Designing a minibinder against CadC

Our target is CadC, a cadmium resistance transcriptional regulatory protein from Pirellulaceae. The site is mostly helical, a stretch of hydrophobic side chains with polar and charged ones among them.

The target sequence: MNSEPAILSDDQMHRIAKAIADPQRFAILVCIAQEQEIACKSLVEEFSITQATISHHLKELVAAGLIRSRRQGQLAILSCRRDVCERFTEVLSEMLVAPGAVENDQADSAKTANG

The 77-residue starting binder: PTKKEKRHTIIVLFKDFAERVEAIKDNPDLSAKEKFEEFEAVAAELLKIAAENGLDENFLPFLYFLMFMYFVVLMNQ

The two are predicted to dock like this:
Amino acid sequence: MNSEPAILSDDQMHRIAKAIADPQRFAILVCIAQEQEIACKSLVEEFSITQATISHHLKELVAAGLIRSRRQGQLAILSCRRDVCERFTEVLSEMLVAPGAVENDQADSAKTANG
Amino acid sequence: PTKKEKRHTIIVLFKDFAERVEAIKDNPDLSAKEKFEEFEAVAAELLKIAAENGLDENFLPFLYFLMFMYFVVLMNQ
């Protein structure tokens, strides 16, 4: 029970979308996801950016729930929340994705109204 | 490939990916279906390059998932 609940709130959905929309921050997320754990300083070297810049990106990714950060001495050790990434895409695909995806949901809403 | 080489591969691929997706998004001549088809072609190309550069085969399905997340978010802005 280290981080996110099973359900993404509207605030979390918005924050994830905002965090992903930045191409450099997204590339950082992909690098983190490719490894089980990675130290922040390794990202600084690879992206040719300052540690202050990387810290801002990581703060956004942590706040969105897309990554975990743990301290090990002075090191920030990062890992990806793959379950959050998968859930975000599932929710978005059901609600507000390309017009083709929406057609299926519309076809059956009236018949199977759940609520 | 070393961890450093894998990270470099990802950085290069995603600079290219982000630029190509933005071009797709901004192309007024493409329907929504055509934009998705263009995205799929770009994603397939980049997944092949990732595999050739030694990224873990078990990671590739998740990498596609991340690319799809990015595409959908950009298309809905």
């Amino acid at each position: 029970m280290n981080s996110e609940p099973a359900i993404l709130s509207d605030d979390q959905m918005h924050r994830i979308a905002k965090a992903i929309a930045d191409p450099q921050r997204f590339a950082i997320l992909v690098c983190i996801a490719q490894e089980q754990e990675i130290a922040c300083k390794s990202l600084v070297e690879e992206f040719s950016i300052t540690q202050a810049t990387i810290s801002h990106h990581l703060k956004e990714l942590v706040a969105a729930g897309l990554i975990r950060s743990r301290r090990q001495g002075q090191l920030a050790i990062l890992s990806c929340r793959r379950d959050v990434c998968e859930r975000f895409t599932e929710v978005l695909s059901e609600m507000l994705v390309a017009p083709g995806a929406v057609e299926n949901d519309q076809a059956d809403s009236a018949k199977t109204a759940n609520g | 490939p070393t961890k450093k080489e894998k990270r470099h591969t990802i950085i290069v691929l995603f600079k290219d990916f982000a630029e190509r997706v933005e071009a797709i998004k901004d192309n007024p001549d493409l329907s929504a279906k055509e934009k998705f088809e263009e995205f799929e072609a770009v994603a397939a190309e980049l997944l092949k390059i990732a595999a050739e550069n030694g990224l873990d085969e078990n990671f590739l399905p998740f990498l596609y998932f991340l690319m799809f997340m990015y595409f959908v978010v950009l298309m809905n802005q």

Every structure and binding outcome here comes from computer prediction, with nothing measured in a lab. The binder meets CadC with its first and third helices. Changes are always to binder residues, and each design is built on and compared with the best so far, which we call the parent.

We begin with I10K, and its predicted effect on binding is a large reduction. In the parent, I10 on the first helix rests against target V30, C31 and Q34. With lysine there, the binder cannot be placed reliably, probably because burying a charge in this largely nonpolar spot is costly.

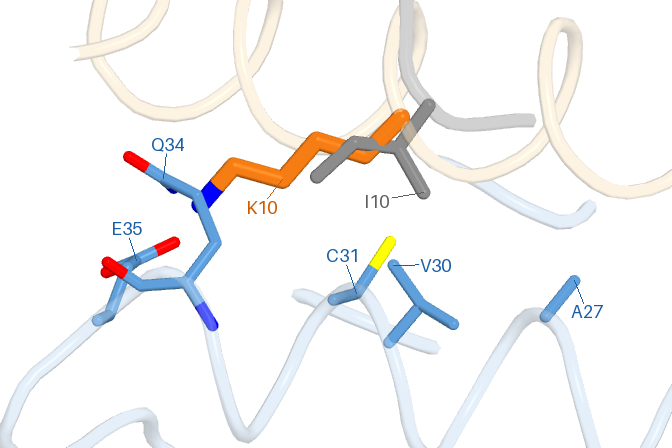
I10K laid onto the parent's pose, with the old side chain gray, the new one orange and target residues, including V30, C31 and Q34, blue. Throughout, dashed lines are the polar contacts of just the one model drawn; a bond that most other predictions lack is treated as absent in the text.

The next changes are F14W+M69F, and the modelled hold is much looser. Binder F14 lies on target F26, A27 and V30, while M69, on the third helix, meets target I20, C85 and F88. No dependable arrangement emerges afterward. Both replacements are bulkier, so either may crowd the interface.

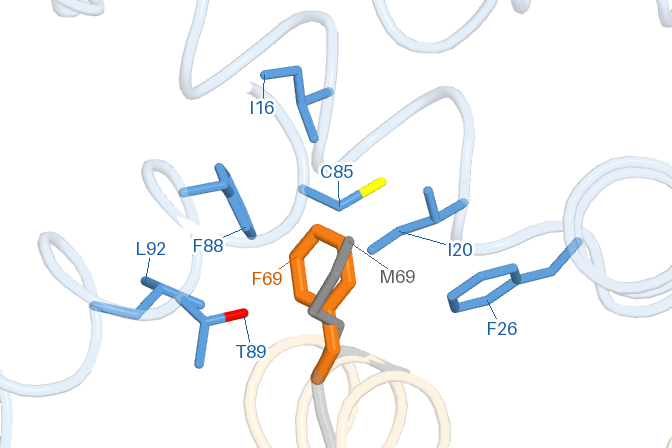
M69F among target I20, C85 and F88.

Basically, R7T+L74Q pushes predicted binding sharply upward, and this becomes the parent. Binder position 7 gives up a salt bridge with target E35, and its threonine sits against C31 and E46. At binder position 74, leucine has no steady partner, whereas glutamine hydrogen-bonds to the backbone of target A21. Binder K3 also reaches target E35. The new bond may anchor the third helix, but we cannot separate the two changes.

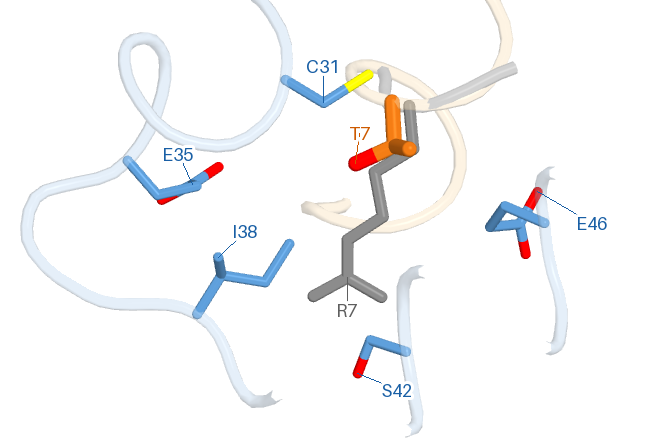
R7T near target C31, E35, I38 and E46.

The K4V+V73M variant looks, in prediction, like a much worse binder than the parent. Binder position 4 touches target E46 either way, though valine removes a positive charge near that acid. At position 73, methionine keeps target A17 and I20 but trades A21 and F88 for L92. Contacts shift elsewhere too, so the longer side chain may be nudging the whole binder.

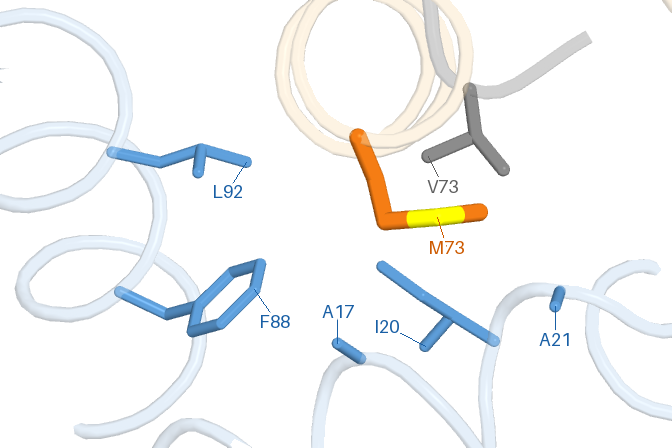
V73M with target A17, I20, A21, F88 and L92.

The computed effect of F62E+M69L is a large reduction in binding. Binder F62 spans target A33, C80, R82, C85 and E86. Glutamate keeps only R82, forming a salt bridge, and binder L66 loses target C85. Leucine at 69 retains methionine's partners, which suggests that the main problem is swapping a broad ring for one charge pair.

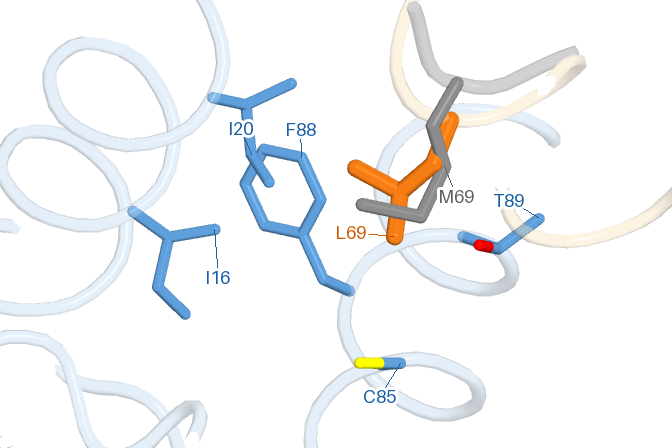
M69L beside target I20, C85 and F88.

Now take F62Y+Y70F: the predicted hold is much looser. Tyrosine at binder 62 keeps only target A33 and R82, while binder 70 touches target P23 and F26 with either ring. The added hydroxyl may fit poorly at 62, although the one removed at 70 could matter too.

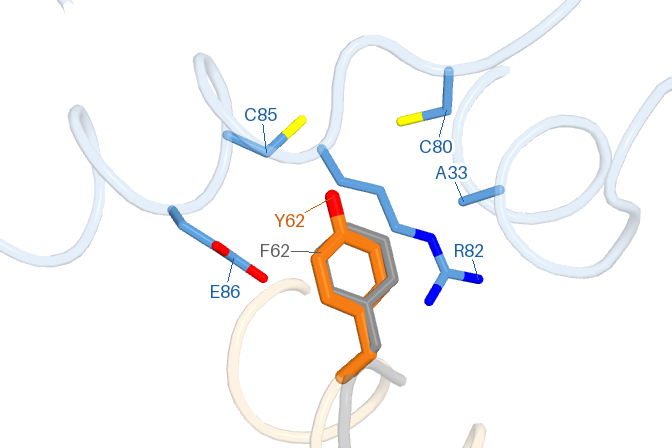
F62Y with target A33, C80, R82, C85 and E86.

K6E pushes expected binding steeply downward. The binder's lysine rests on target Q34, and glutamate hydrogen-bonds to that same residue. These contacts do not explain the drop.

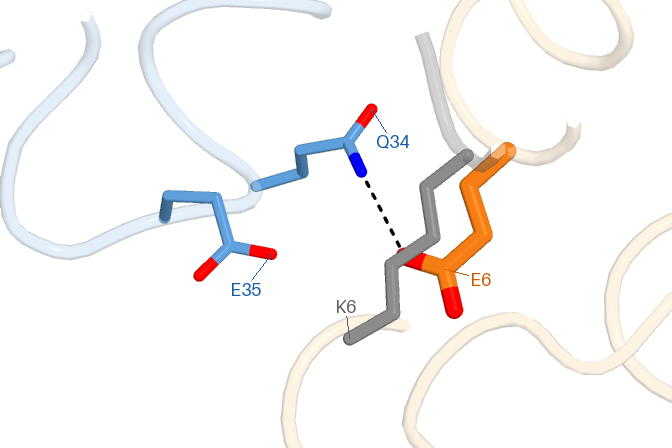
K6E near target Q34 and E35.

The T7R+I11K variant looks like a better binder in prediction, and we carry it forward. Arginine returns to binder position 7, restoring its salt bridge with target E35. Lysine at 11 lies against target E46 and F47, as isoleucine does, but adds a salt bridge to E46 and a hydrogen bond to its backbone. That glutamate also gains a hydrogen bond from binder H8, while losing binder K4. Long, positive side chains seem to suit this acidic patch, though neither change is tested alone.

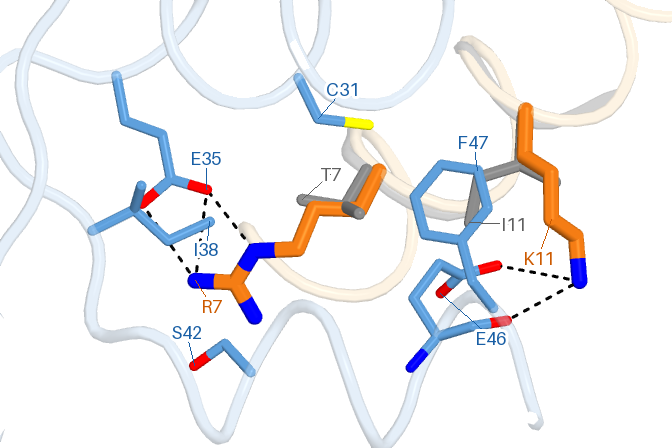
T7R+I11K facing target E35, I38, E46 and F47.

The predicted effect of K3Q+L55R is a large loss of binding. In the parent, K3 touches target E35, and L55, in a binder loop, touches target Q34. The variant has no trustworthy placement, so we can only guess whether removing one charge or adding the other is responsible.

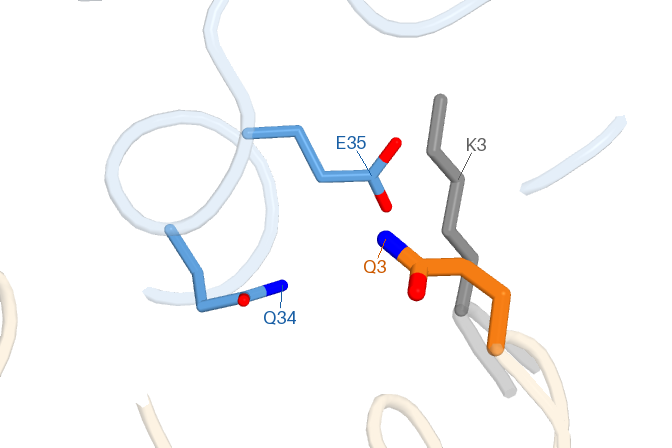
K3Q laid onto the parent's pose, near target Q34 and E35.

With M69I+V73I, the modelled hold is looser. Binder 69 keeps target I20 and F88, loses C85, and gains T89 and L92, while binder 73 keeps all its partners. Isoleucine branches close to the backbone, and two of them a helical turn apart may pack awkwardly.

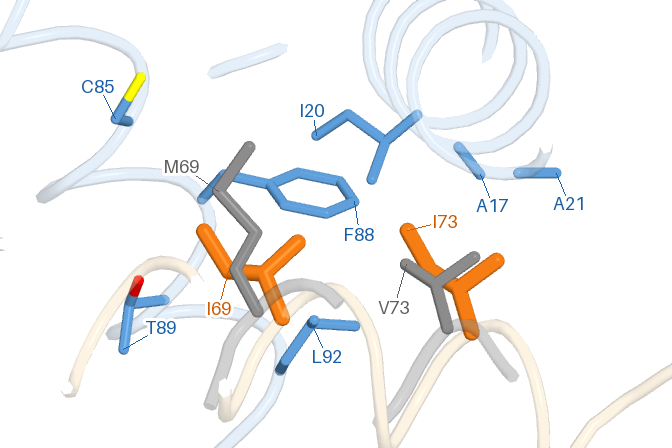
M69I+V73I against target I20, A21, C85, F88 and L92.

Basically, F59W+Q74F sends predicted binding a long way down. Tryptophan at binder 59 touches target A33 and Q34 just as phenylalanine does, though binder K6 loses Q34. Phenylalanine at 74 cannot hydrogen-bond to target A21 and finds no steady contact. That lost bond is a plausible cause, as is the extra bulk at 59.

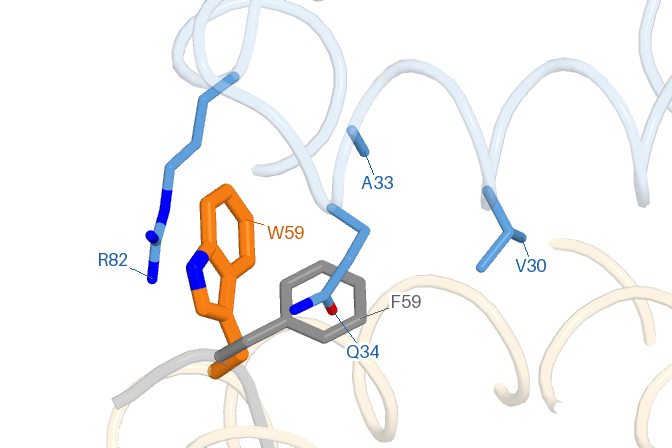
F59W beside target A33 and Q34.

The F65K variant looks like a better binder by computation, and becomes the parent. The binder's phenylalanine sits against target E86, a greasy ring beside an acid. Lysine makes a salt bridge there and also leans on target T89, while binder Y70 loses target P23. This change stands alone, and the charge pairing is the likely reason for its gain.

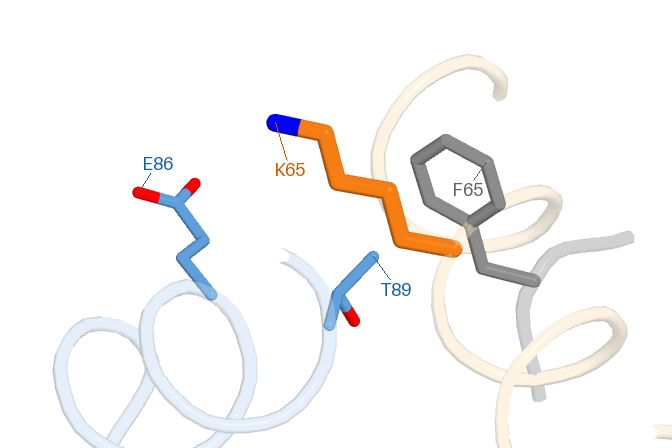
F65K with target E86 and T89.

The expected effect of I10V+S31T on binding is about neutral, so the parent stays. Valine at binder 10 still covers target V30, C31 and Q34, and binder 31, in a loop, has no steady target contact either way. Binder K3 slips off target E35. Apparently position 10 accepts a smaller hydrophobic residue far more readily than lysine.

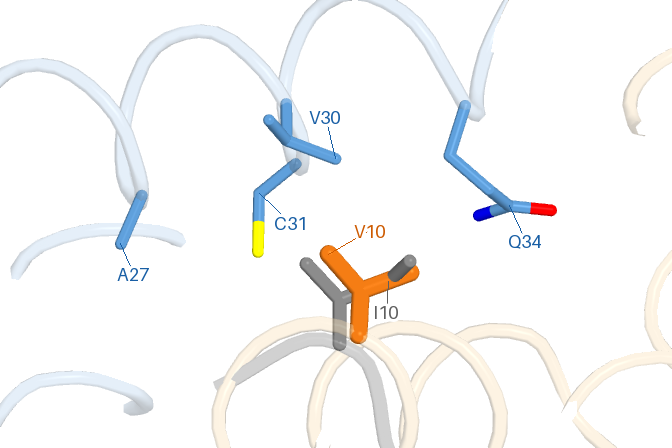
I10V against target V30, C31 and Q34.

Next is K6D, and the predicted hold is neither tighter nor looser, so we keep lysine. Aspartate touches target Q34 as lysine does and adds a hydrogen bond, while binder L55 loses that residue. Negative charge alone therefore cannot explain K6E. Side-chain length may matter, or the different parent.

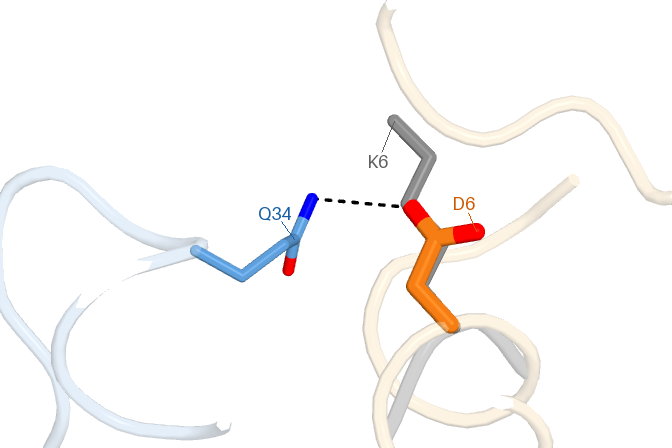
K6D beside target Q34.

M69I by itself pushes computed binding essentially nowhere, and is not kept. Again the binder trades target C85 for T89 and L92. This suggests that the earlier loss with M69I+V73I comes from V73I or the combination, although the parent has since gained K65.

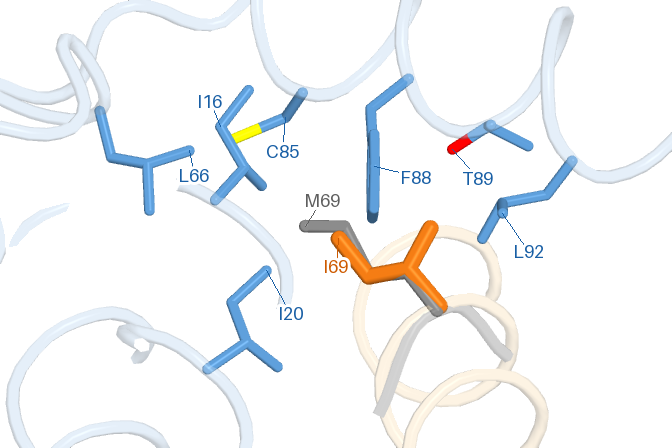
M69I among target I20, C85, F88, T89 and L92.

The K3R variant looks like neither a better nor a worse binder in prediction. Where the binder's lysine simply touches target E35, arginine adds a salt bridge to it and a hydrogen bond to the backbone of target E37. Perhaps competition from water leaves those bonds worth little.

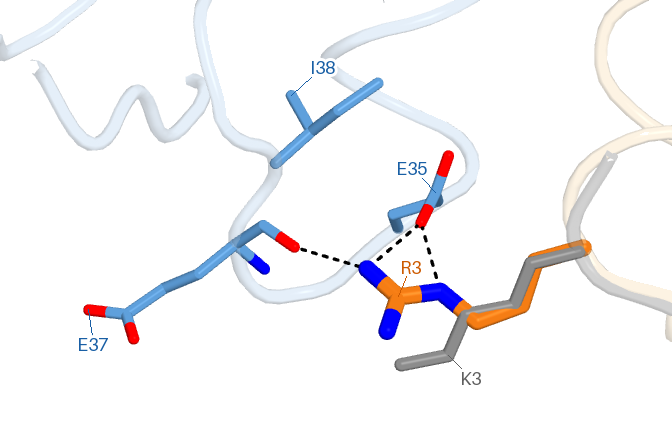
K3R near target E35, E37 and I38.

The best design overall is therefore the start plus I11K+F65K+L74Q, with position 7 back at arginine. Its modelled interface is confident, and it is predicted to bind far better than the start.

Its sequence: PTKKEKRHTIKVLFKDFAERVEAIKDNPDLSAKEKFEEFEAVAAELLKIAAENGLDENFLPFLYKLMFMYFVVQMNQ

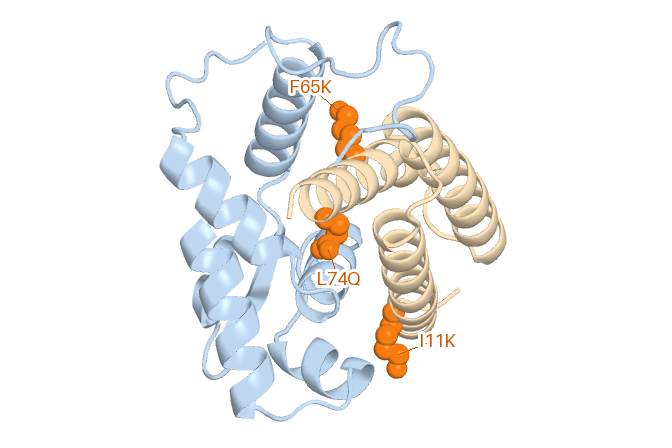
The whole final complex, with the target pale blue, the binder pale orange and the side chains of I11K+F65K+L74Q as orange spheres.

So what does CadC want from a binder? The predictions favor a closely fitted hydrophobic core. On the first helix, that means isoleucine or valine at 10 and phenylalanine at 14, around target V30. On the third, it means phenylalanine at 62, reaching from target A33 to C85, with methionine or isoleucine at 69 and valine at 73 over target I20 and F88.

Around that core, they favor matched polar partners: binder R7 and K11 facing target E35 and E46, binder K65 facing target E86, and binder Q74 bonding to the backbone of target A21. Of these, only K65 shows its benefit in isolation.

They argue against lysine at binder 10 and, in the setting tried, glutamate at 6. Paired changes also cast suspicion on polar groups at 62 and extra bulk at 14, 59, 69 and 73. And as positions 3 and 62 show, an added salt bridge does not guarantee better predicted binding, least of all when packing is given up for it.